Nanobody swaps against Selenomonas NapD

The target was NapD, the periplasmic nitrate reductase chaperone from Selenomonas.

Target sequence: MAIASLILQLEPGKAEQVQASLSSFSQLNIEKTTPTGELILVAEESSLTKLQQLCFDLEKIPGILGVLPSYVTTADEDDTDDSQN

Starting nanobody, numbered sequentially rather than by an antibody scheme: QVQLQESGGGLVQAGGSLRLSCAASGRTFITLAMGWFRQAPGKEREFVATVAAFGSKTVYADFVKGRFTLSRDNAKNMVYLQMNSLKPEDTAVYYCGARSFYEGSGYFRTADYWGQGTQVTVSS

Predicted complex (target, then binder):
């Protein structure tokens, strides 16, 4: 299982349209918007490969200028990687 | 832990090209933002270019003006900086940097892990 925090950079004036498009993705939760108009999402997929594909799929949505994974973790790999801090 | 090793630096005449390489190890590469930074004598280290985890987005410093191209090869755990149309003011030690977390898009231009640096010298 892979979890990411994503920063979505949006075209000016497209936030409502993009949020509507995002409602079809059950693996996403919209957390907040930034003062500069970016969306912060939390995404969950079964693997890093699927999470990467989700990011590329999101980039195809009209109104999204870019997708920045700001934090990526895997519950099992974090334990295996000895990342306990 | 992330370990980074740069290569490809050297001496080149103004107008010339160099390709810098950075090999990364020690953590799952695809989950890291990777980038290049530089430090000229007597100056602070400055951002050059960064590519997001998964390779989804690349950002360049304004001074690049299309002269440099950042790329990443997730299969080989490598990032590259192709530098064209080099100018004497590009002379600096170039550092590979990596980051696994940022609080907002502005922090995308920073790093937590650093290589040892590779010298680039551009003569006029």
């Amino acid at each position: 299982m892979a979890i990411a925090s994503l920063i979505l950079q949006l075209e000016p004036g497209k936030a409502e349209q993009v949020q509507a498009s995002l409602s079809s993705f059950s693996q996403l939760n919209i957390e907040k918007t930034t003062p500069t108009g970016e969306l912060i999402l939390v995404a969950e997929e079964s693997s890093l490969t699927k999470l990467q594909q989700l990011c590329f799929d999101l980039e195809k949505i009209p109104g999204i200028l870019g997708v920045l994974p700001s934090y990526v973790t895997t519950a099992d790999e974090d334990d295996t990687d000895d990342s306990q801090n | 832990q992330v370990q980074l090793q740069e290569s490809g630096g050297g001496l080149v005449q103004a107008g010339g090209s160099l390709r810098l390489s950075c090999a990364a190890s020690g953590r799952t590469f695809i989950t890291l933002a990777m980038g290049w930074f530089r430090q000229a004598p007597g100056k602070e280290r400055e951002f050059v270019a960064t590519v997001a985890a998964f390779g989804s987005k690349t950002v360049y410093a304004d001074f690049v003006k299309g002269r440099f191209t950042l790329s990443r090869d997730n299969a080989k755990n490598m990032v590259y900086l192709q530098m064209n149309s080099l100018k004497p003011e590009d002379t600096a030690v170039y550092y590979c940097g990596a980051r696994s977390f940022y609080e907002g898009s502005g922090y995308f231009r920073t790093a937590d892990y650093w290589g040892q640096g590779t010298q680039v010298t551009v003569s006029s």

All structures and binding effects here were computed, so experiments might show something different.

1. The G55->I/F101->V/S105->L mutant was expected to bind less avidly than the starting design, which remained the baseline. Binder G55 had grazed target F56, while in CDR3, F101 had rested on target Y71 and S105 had hydrogen-bonded to target E38. Leucine's side chain cannot make that bond, but the variant had no reliable pose and no single swap could be blamed.

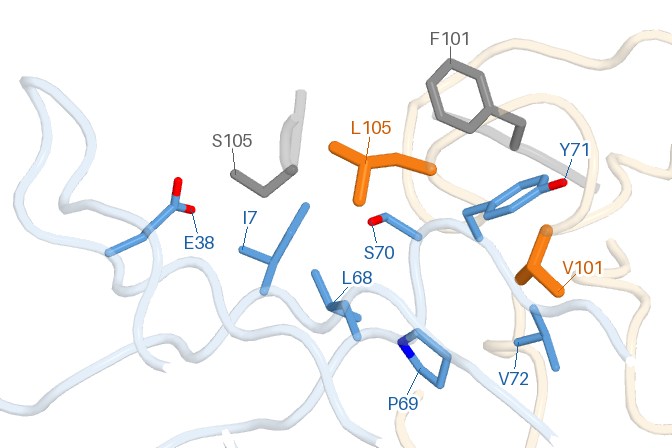
S105->L and F101->V overlaid on the baseline pose, with old side chains gray, new ones orange and target residues, including E38 and Y71, blue. Only one of the repeated predictions is pictured each time, with dashes for its possible hydrogen bonds; a bond that most other predictions lack is treated as absent in the text.

2. The binder bearing F54->L underperformed the baseline in the prediction. This CDR2 phenylalanine had nestled against target L51, Q52, C55, P69 and V72, with a backbone hydrogen bond to Q52. Leucine may have filled that largely hydrophobic patch less well in this pose, though its own placement was uncertain.

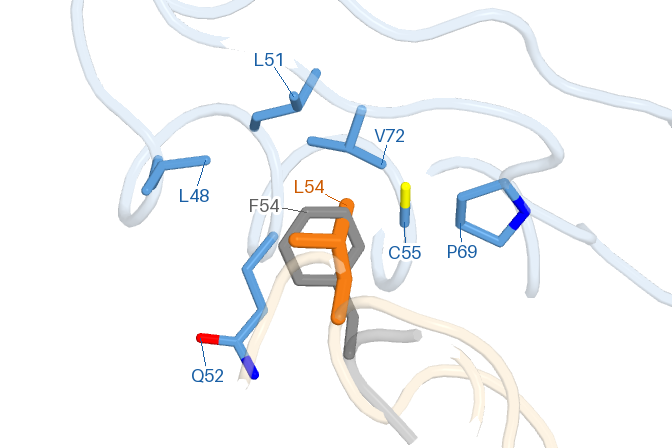
F54->L beside target L51, Q52, C55 and P69.

3. From what the model said, A52->Q likely diminished binding. The CDR2 alanine had lightly brushed target L68 and P69. No dependable pose emerged, but a longer, polar side chain plausibly suited those nonpolar neighbours poorly.

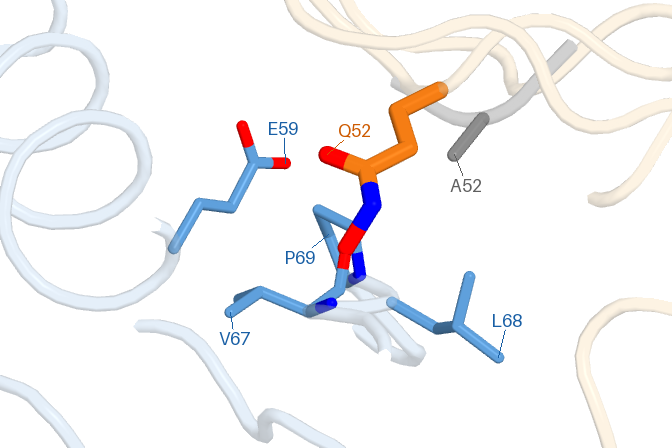
A52->Q near target V67, L68 and P69.

4. The I30->V mutant was predicted to bind less avidly than the baseline. I30, in CDR1, had only skimmed target Q52, and the valine variant could not be placed reliably. So marginal a contact did not explain the loss.

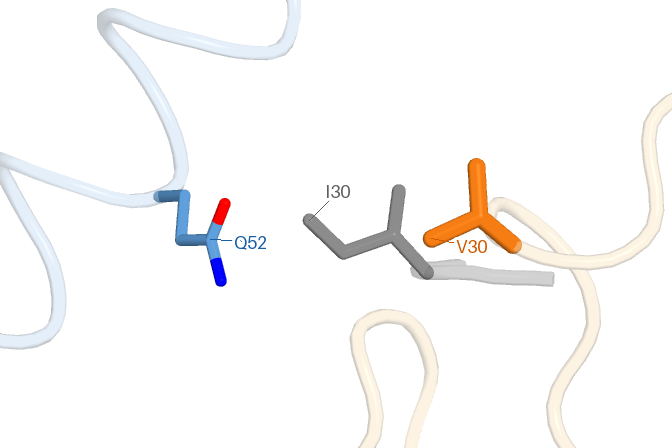
I30->V next to target Q52.

5. The binder bearing S56->G fell short of the baseline in the model. The CDR2 serine had leaned on target F56 and hydrogen-bonded to the backbone of target V67. Losing the hydroxyl and loosening the loop could both have contributed, though the new pose was unresolved.

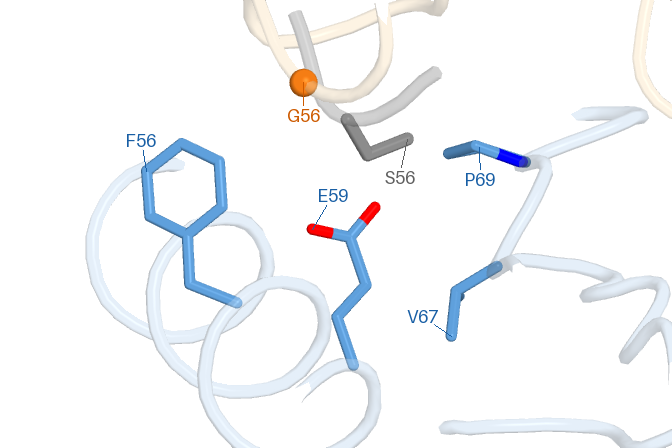
S56->G with target F56, E59 and V67.

6. Going by the model, T31->I/K57->R/S100->V likely weakened binding. Binder T31 had lain against target L48 and V72, K57 had hydrogen-bonded to target Q9 and touched target L68, and S100 had grazed target S70 and Y71. Every replacement was bulkier, so crowding was possible, but there was no trustworthy pose to confirm it.

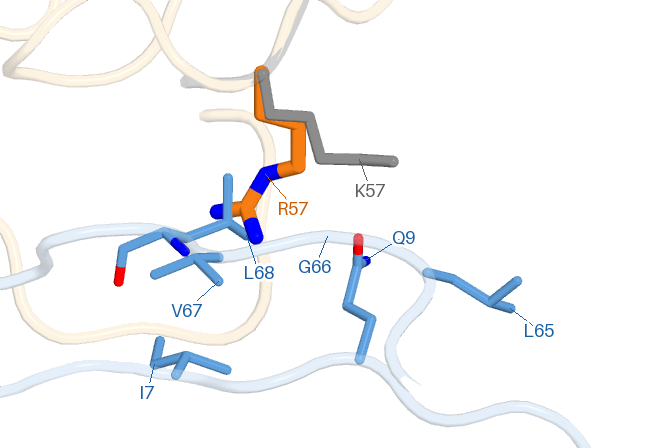
K57->R overlaid on the baseline pose, near target Q9 and L68.

7. The A53->Q/G104->R/S105->G mutant was expected to hold the target less tightly than the baseline. Binder A53 had sat on target P69, G104 had just reached target I7, and S105 had bonded to target E38. The variant's placement was doubtful, and either the added bulk or the missing hydroxyl might have been responsible.

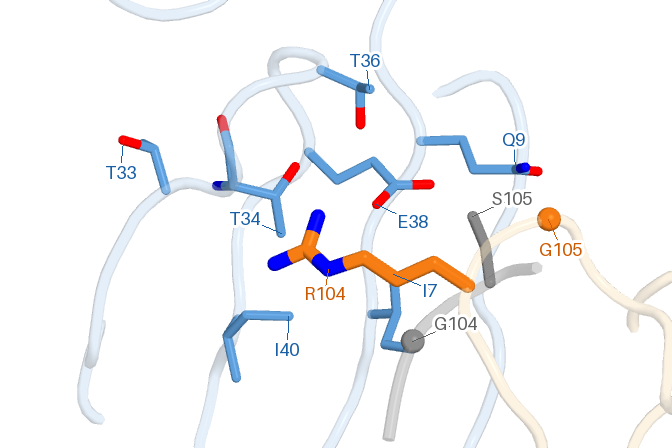
G104->R and S105->G overlaid on the baseline pose, near target I7 and E38.

8. The binder bearing S100->A/F101->L/E103->R was computed to underperform the baseline. In this CDR3 stretch, S100 had brushed target S70 and Y71, F101 had rested on that same tyrosine, and E103 had lacked a steady partner. Without a reliable new pose, the lost aromatic ring could not be separated from the charge reversal or the lost hydroxyl.

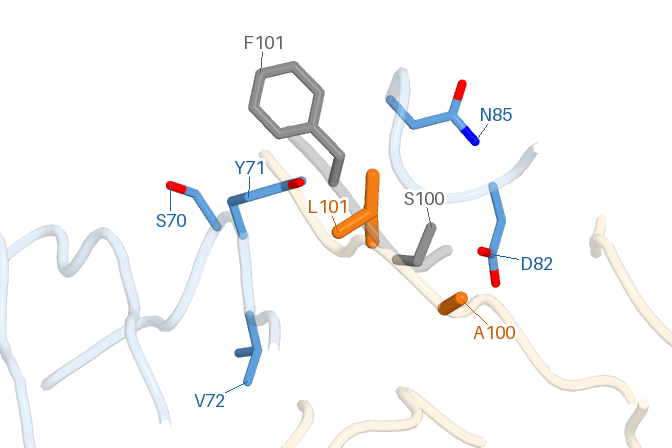
F101->L and S100->A beside target S70, Y71 and V72.

9. According to the model, F54->R likely reduced binding. Arginine brought a charge to a position that had faced target L51, C55, P69 and V72. Burying it among such nonpolar residues would probably be costly, although no firm pose was found.

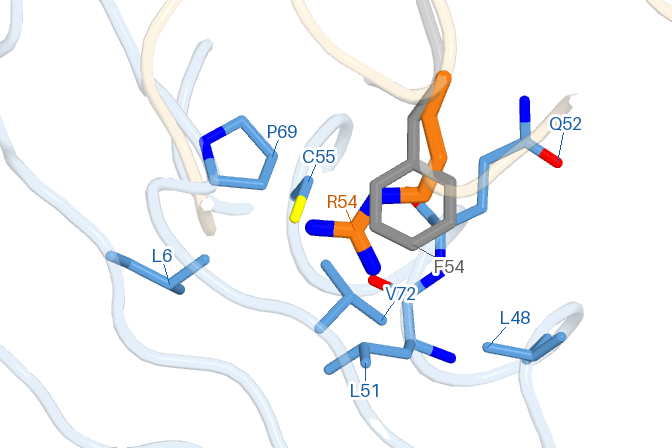
F54->R overlaid on the baseline pose, among target L51, C55, P69 and V72.

10. The I30->F/S100->K/S105->R mutant was modelled as a weaker binder than the baseline. Binder I30 and S100 had made only glancing contacts, whereas S105 had bonded to target E38. Arginine could in principle pair with that glutamate, but the complex was too uncertain to show any salt bridge.

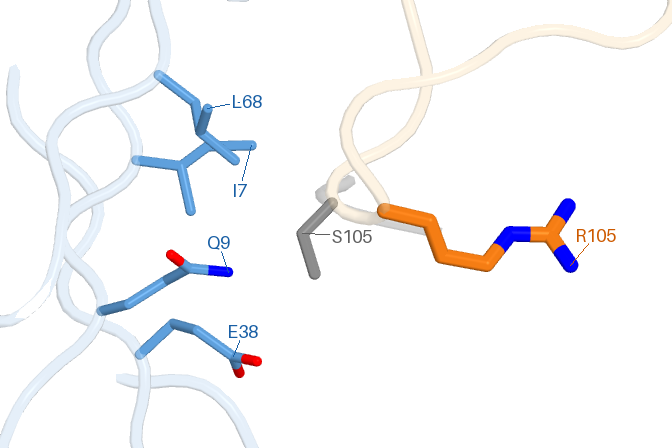
S105->R near target I7, Q9 and E38.

11. The binder bearing A53->V/Y102->E/F108->L trailed the baseline in the prediction. Binder A53 and Y102 had both touched target P69, Y102 had also paired backbone to backbone with target S70, and F108 had covered target L68. Removing the aromatic rings may have thinned the packing along this strand, though the new contacts were undetermined.

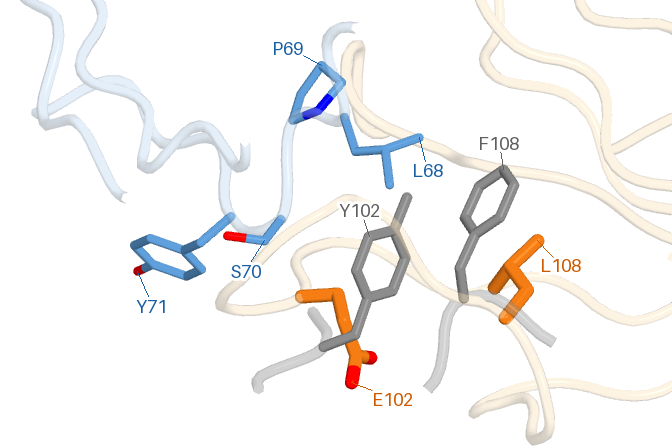
Y102->E and F108->L overlaid on the baseline pose, along target L68 to Y71.

12. By the model's account, F54->G likely diminished binding. Glycine left no side chain to reach from the target helix around L51 across to target P69 and V72. No convincing pose resulted, consistent with this patch needing some hydrophobic cover.

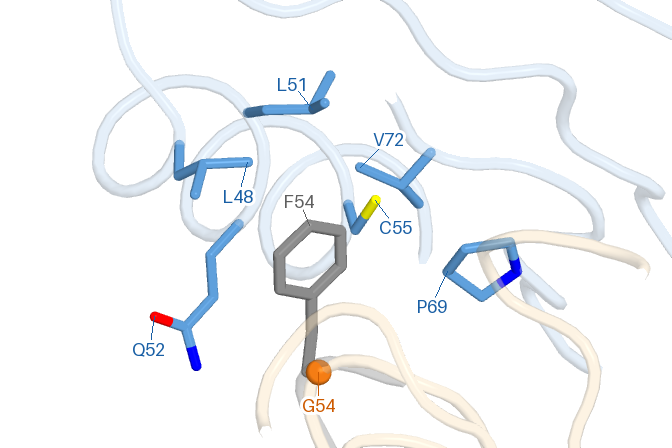
F54->G overlaid on the baseline pose, with target L51, C55, P69 and V72.

13. The A53->V mutant was expected to bind less avidly than the baseline, still the starting design. Alanine's methyl had sat against target P69. The variant could not be positioned with confidence, but like the earlier combinations that enlarged this residue, it suggested there was little spare room.

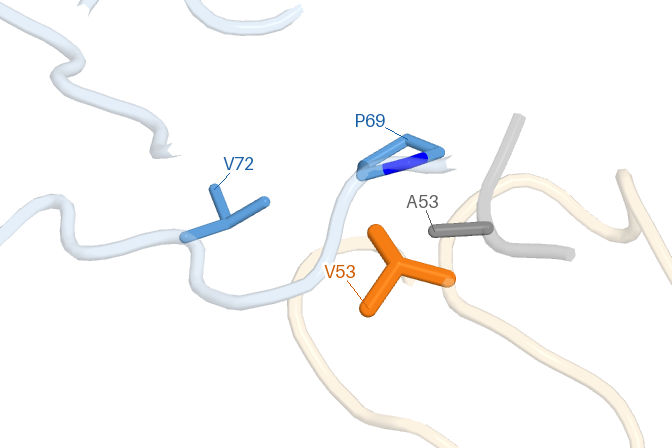
A53->V beside target P69 and V72.

14. The binder bearing F54->L/K57->S/F101->L far outperformed the baseline in the prediction and replaced it. The pose shifted. Binder L54 kept contact with target L51, C55 and P69 and the backbone bond to Q52. Where K57 had reached target Q9 and L68, S57 lay against target G66 and V67, hydrogen-bonding to target E59 and the V67 backbone. L101 went beyond the old contact with target Y71 to lie along P69 through V72, pairing backbones with V72.

Elsewhere, binder S56 traded its bond to target V67 for bonds to E59, and A52 settled onto target L68, while T31 left target V72 and A53 left target P69. F54->L had fared worse alone, as had F101->L in other company, so the gain probably came from a new seating that suited this combination. No swap could be credited individually.

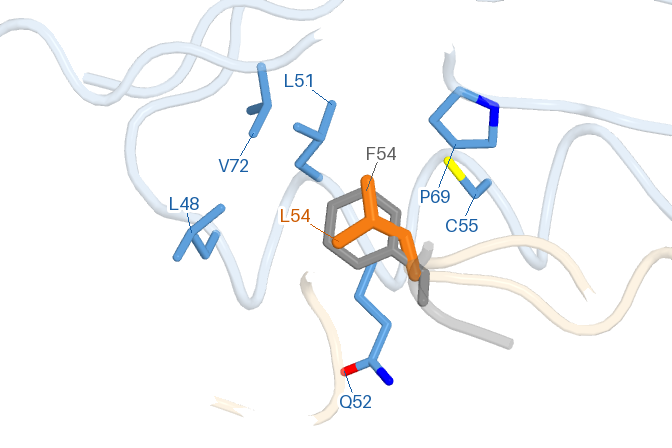
F54->L with target L48, L51, Q52, C55 and P69.

15. From what the model said, G55->A likely enhanced binding greatly, and it was carried into the baseline. Glycine had grazed target C55, F56 and E59, and alanine also brushed target V67 and P69. Binder R99 gained a hydrogen bond to the backbone of target S70, while L54 came to rest on target Q52, losing its backbone bond there and its packing against C55. Such light new contacts hardly accounted for so large a gain, so the methyl may also have steadied CDR2.

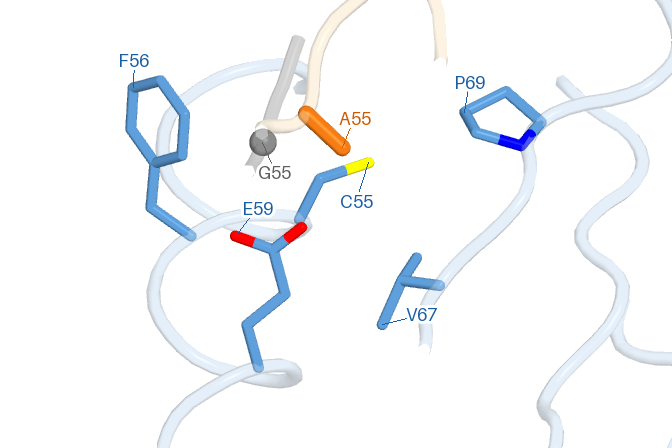
G55->A among target C55, F56, E59, V67 and P69.

16. The L54->I/R99->Y/G104->F mutant was predicted to bind less avidly than the baseline. I54 kept target L51 and Q52 and regained the backbone bond, but lost target P69. Y99 merely grazed target S70, where arginine had made a hydrogen bond. F104 pressed on target Y71, which glycine had only skimmed, and A55 closed in on target C55 and P69, but this extra packing apparently did not offset the losses.

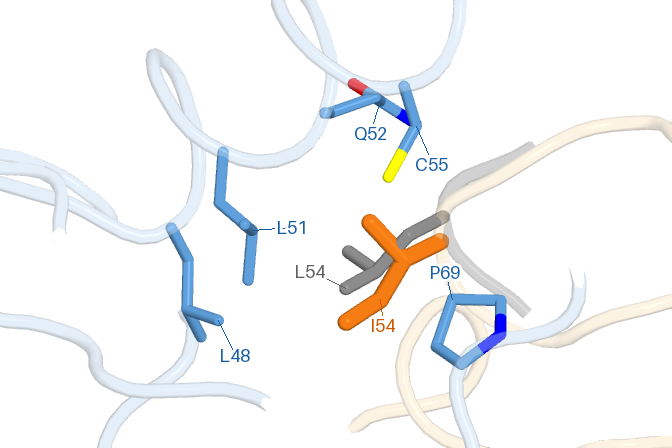
L54->I near target L51, Q52 and P69.

17. The binder bearing S56->P underperformed the baseline by a wide margin in the model. Serine had hydrogen-bonded to target E59 through both backbone and side chain, whereas proline simply sat against target F56 and E59. Proline has neither an amide hydrogen nor a hydroxyl to offer a carboxylate, which probably outweighed the new packing of binder A55 on target V67.

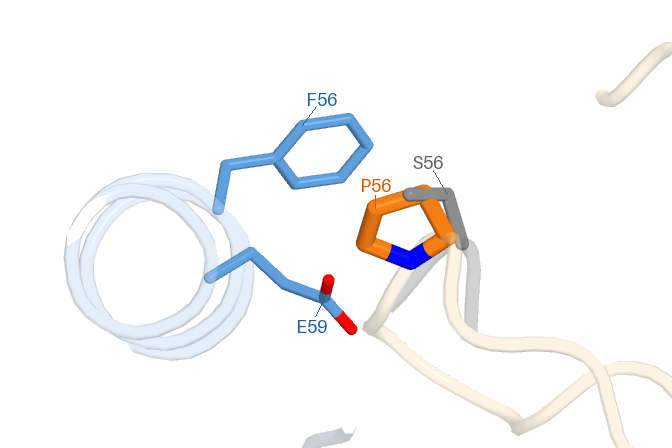
S56->P beside target F56 and E59.

18. Going by the model, A55->Q/S56->A/Y102->K likely cut binding sharply. No reliable pose remained. Glutamine may have overfilled the space by target C55 and F56, alanine lacked the hydroxyl that had bonded to target E59, and lysine replaced a ring that had lain on target V72, T74 and D79. Their shares of the loss were unknown.

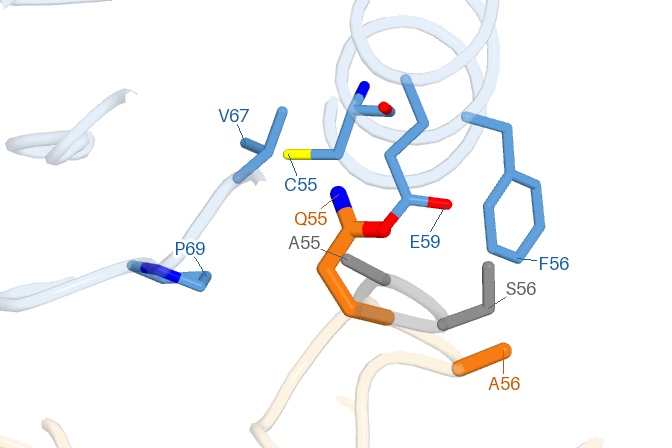
A55->Q and S56->A near target C55, F56 and E59.

19. The L54->F/A55->G/S57->R mutant was expected to bind far less avidly than the baseline. It restored the starting residues at binder positions 54 and 55 and put a long side chain where serine had fitted against target E59, G66 and V67. The pose was unresolved, but losing the helpful methyl and disturbing that close polar network were plausible causes.

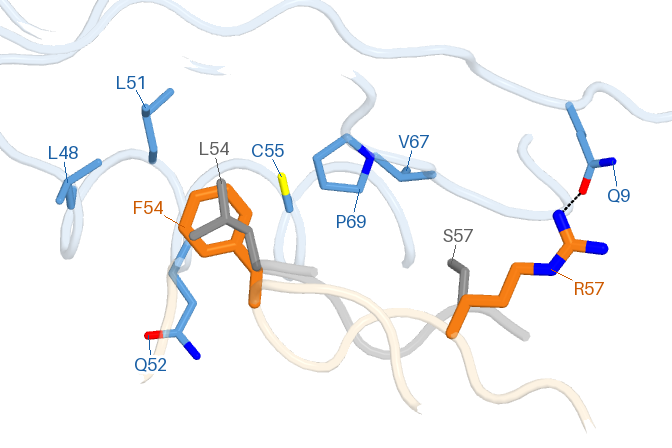
L54->F and S57->R with target Q9, L51, C55, V67 and P69.

The best design overall came from trial 15. It carried F54->L/G55->A/K57->S/F101->L, had a confidently modelled interface and was predicted to be far better than the start.

Final sequence: QVQLQESGGGLVQAGGSLRLSCAASGRTFITLAMGWFRQAPGKEREFVATVAALASSTVYADFVKGRFTLSRDNAKNMVYLQMNSLKPEDTAVYYCGARSLYEGSGYFRTADYWGQGTQVTVSS

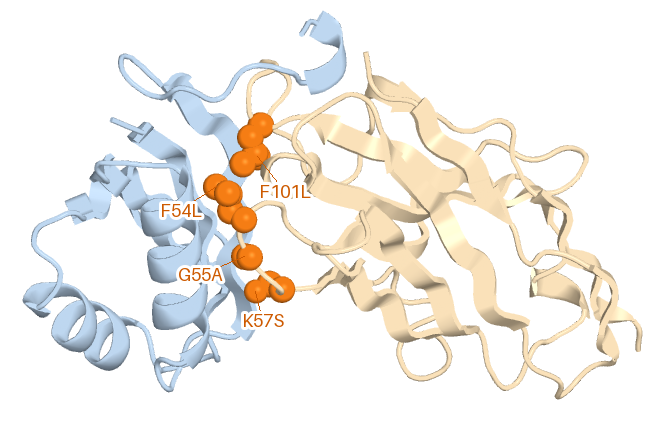
The whole final complex, with the target pale blue, the binder pale orange and the side chains that differ from the start as orange spheres.

The predictions favored a binder that engaged both the target helix from L51 to E59 and the target strand from G66 to V72. In CDR2, that meant leucine at 54 against target L51 and P69, alanine rather than glycine at 55, and small hydrogen-bond donors at 56 and 57 for target E59. Nonpolar binder residues A52, V59 and F108 covered target L68. In CDR3, R99 and the backbone of L101 bonded to the target's backbone at S70 and V72, while aromatic Y102 lay on target V72, T74 and D79.

The predictions disfavored enlarging binder positions 52 or 53, arginine or glycine at 54, and proline or glycine at 56. The leucines at 54 and 101 were favored only as a set with S57, so those swaps are best kept together.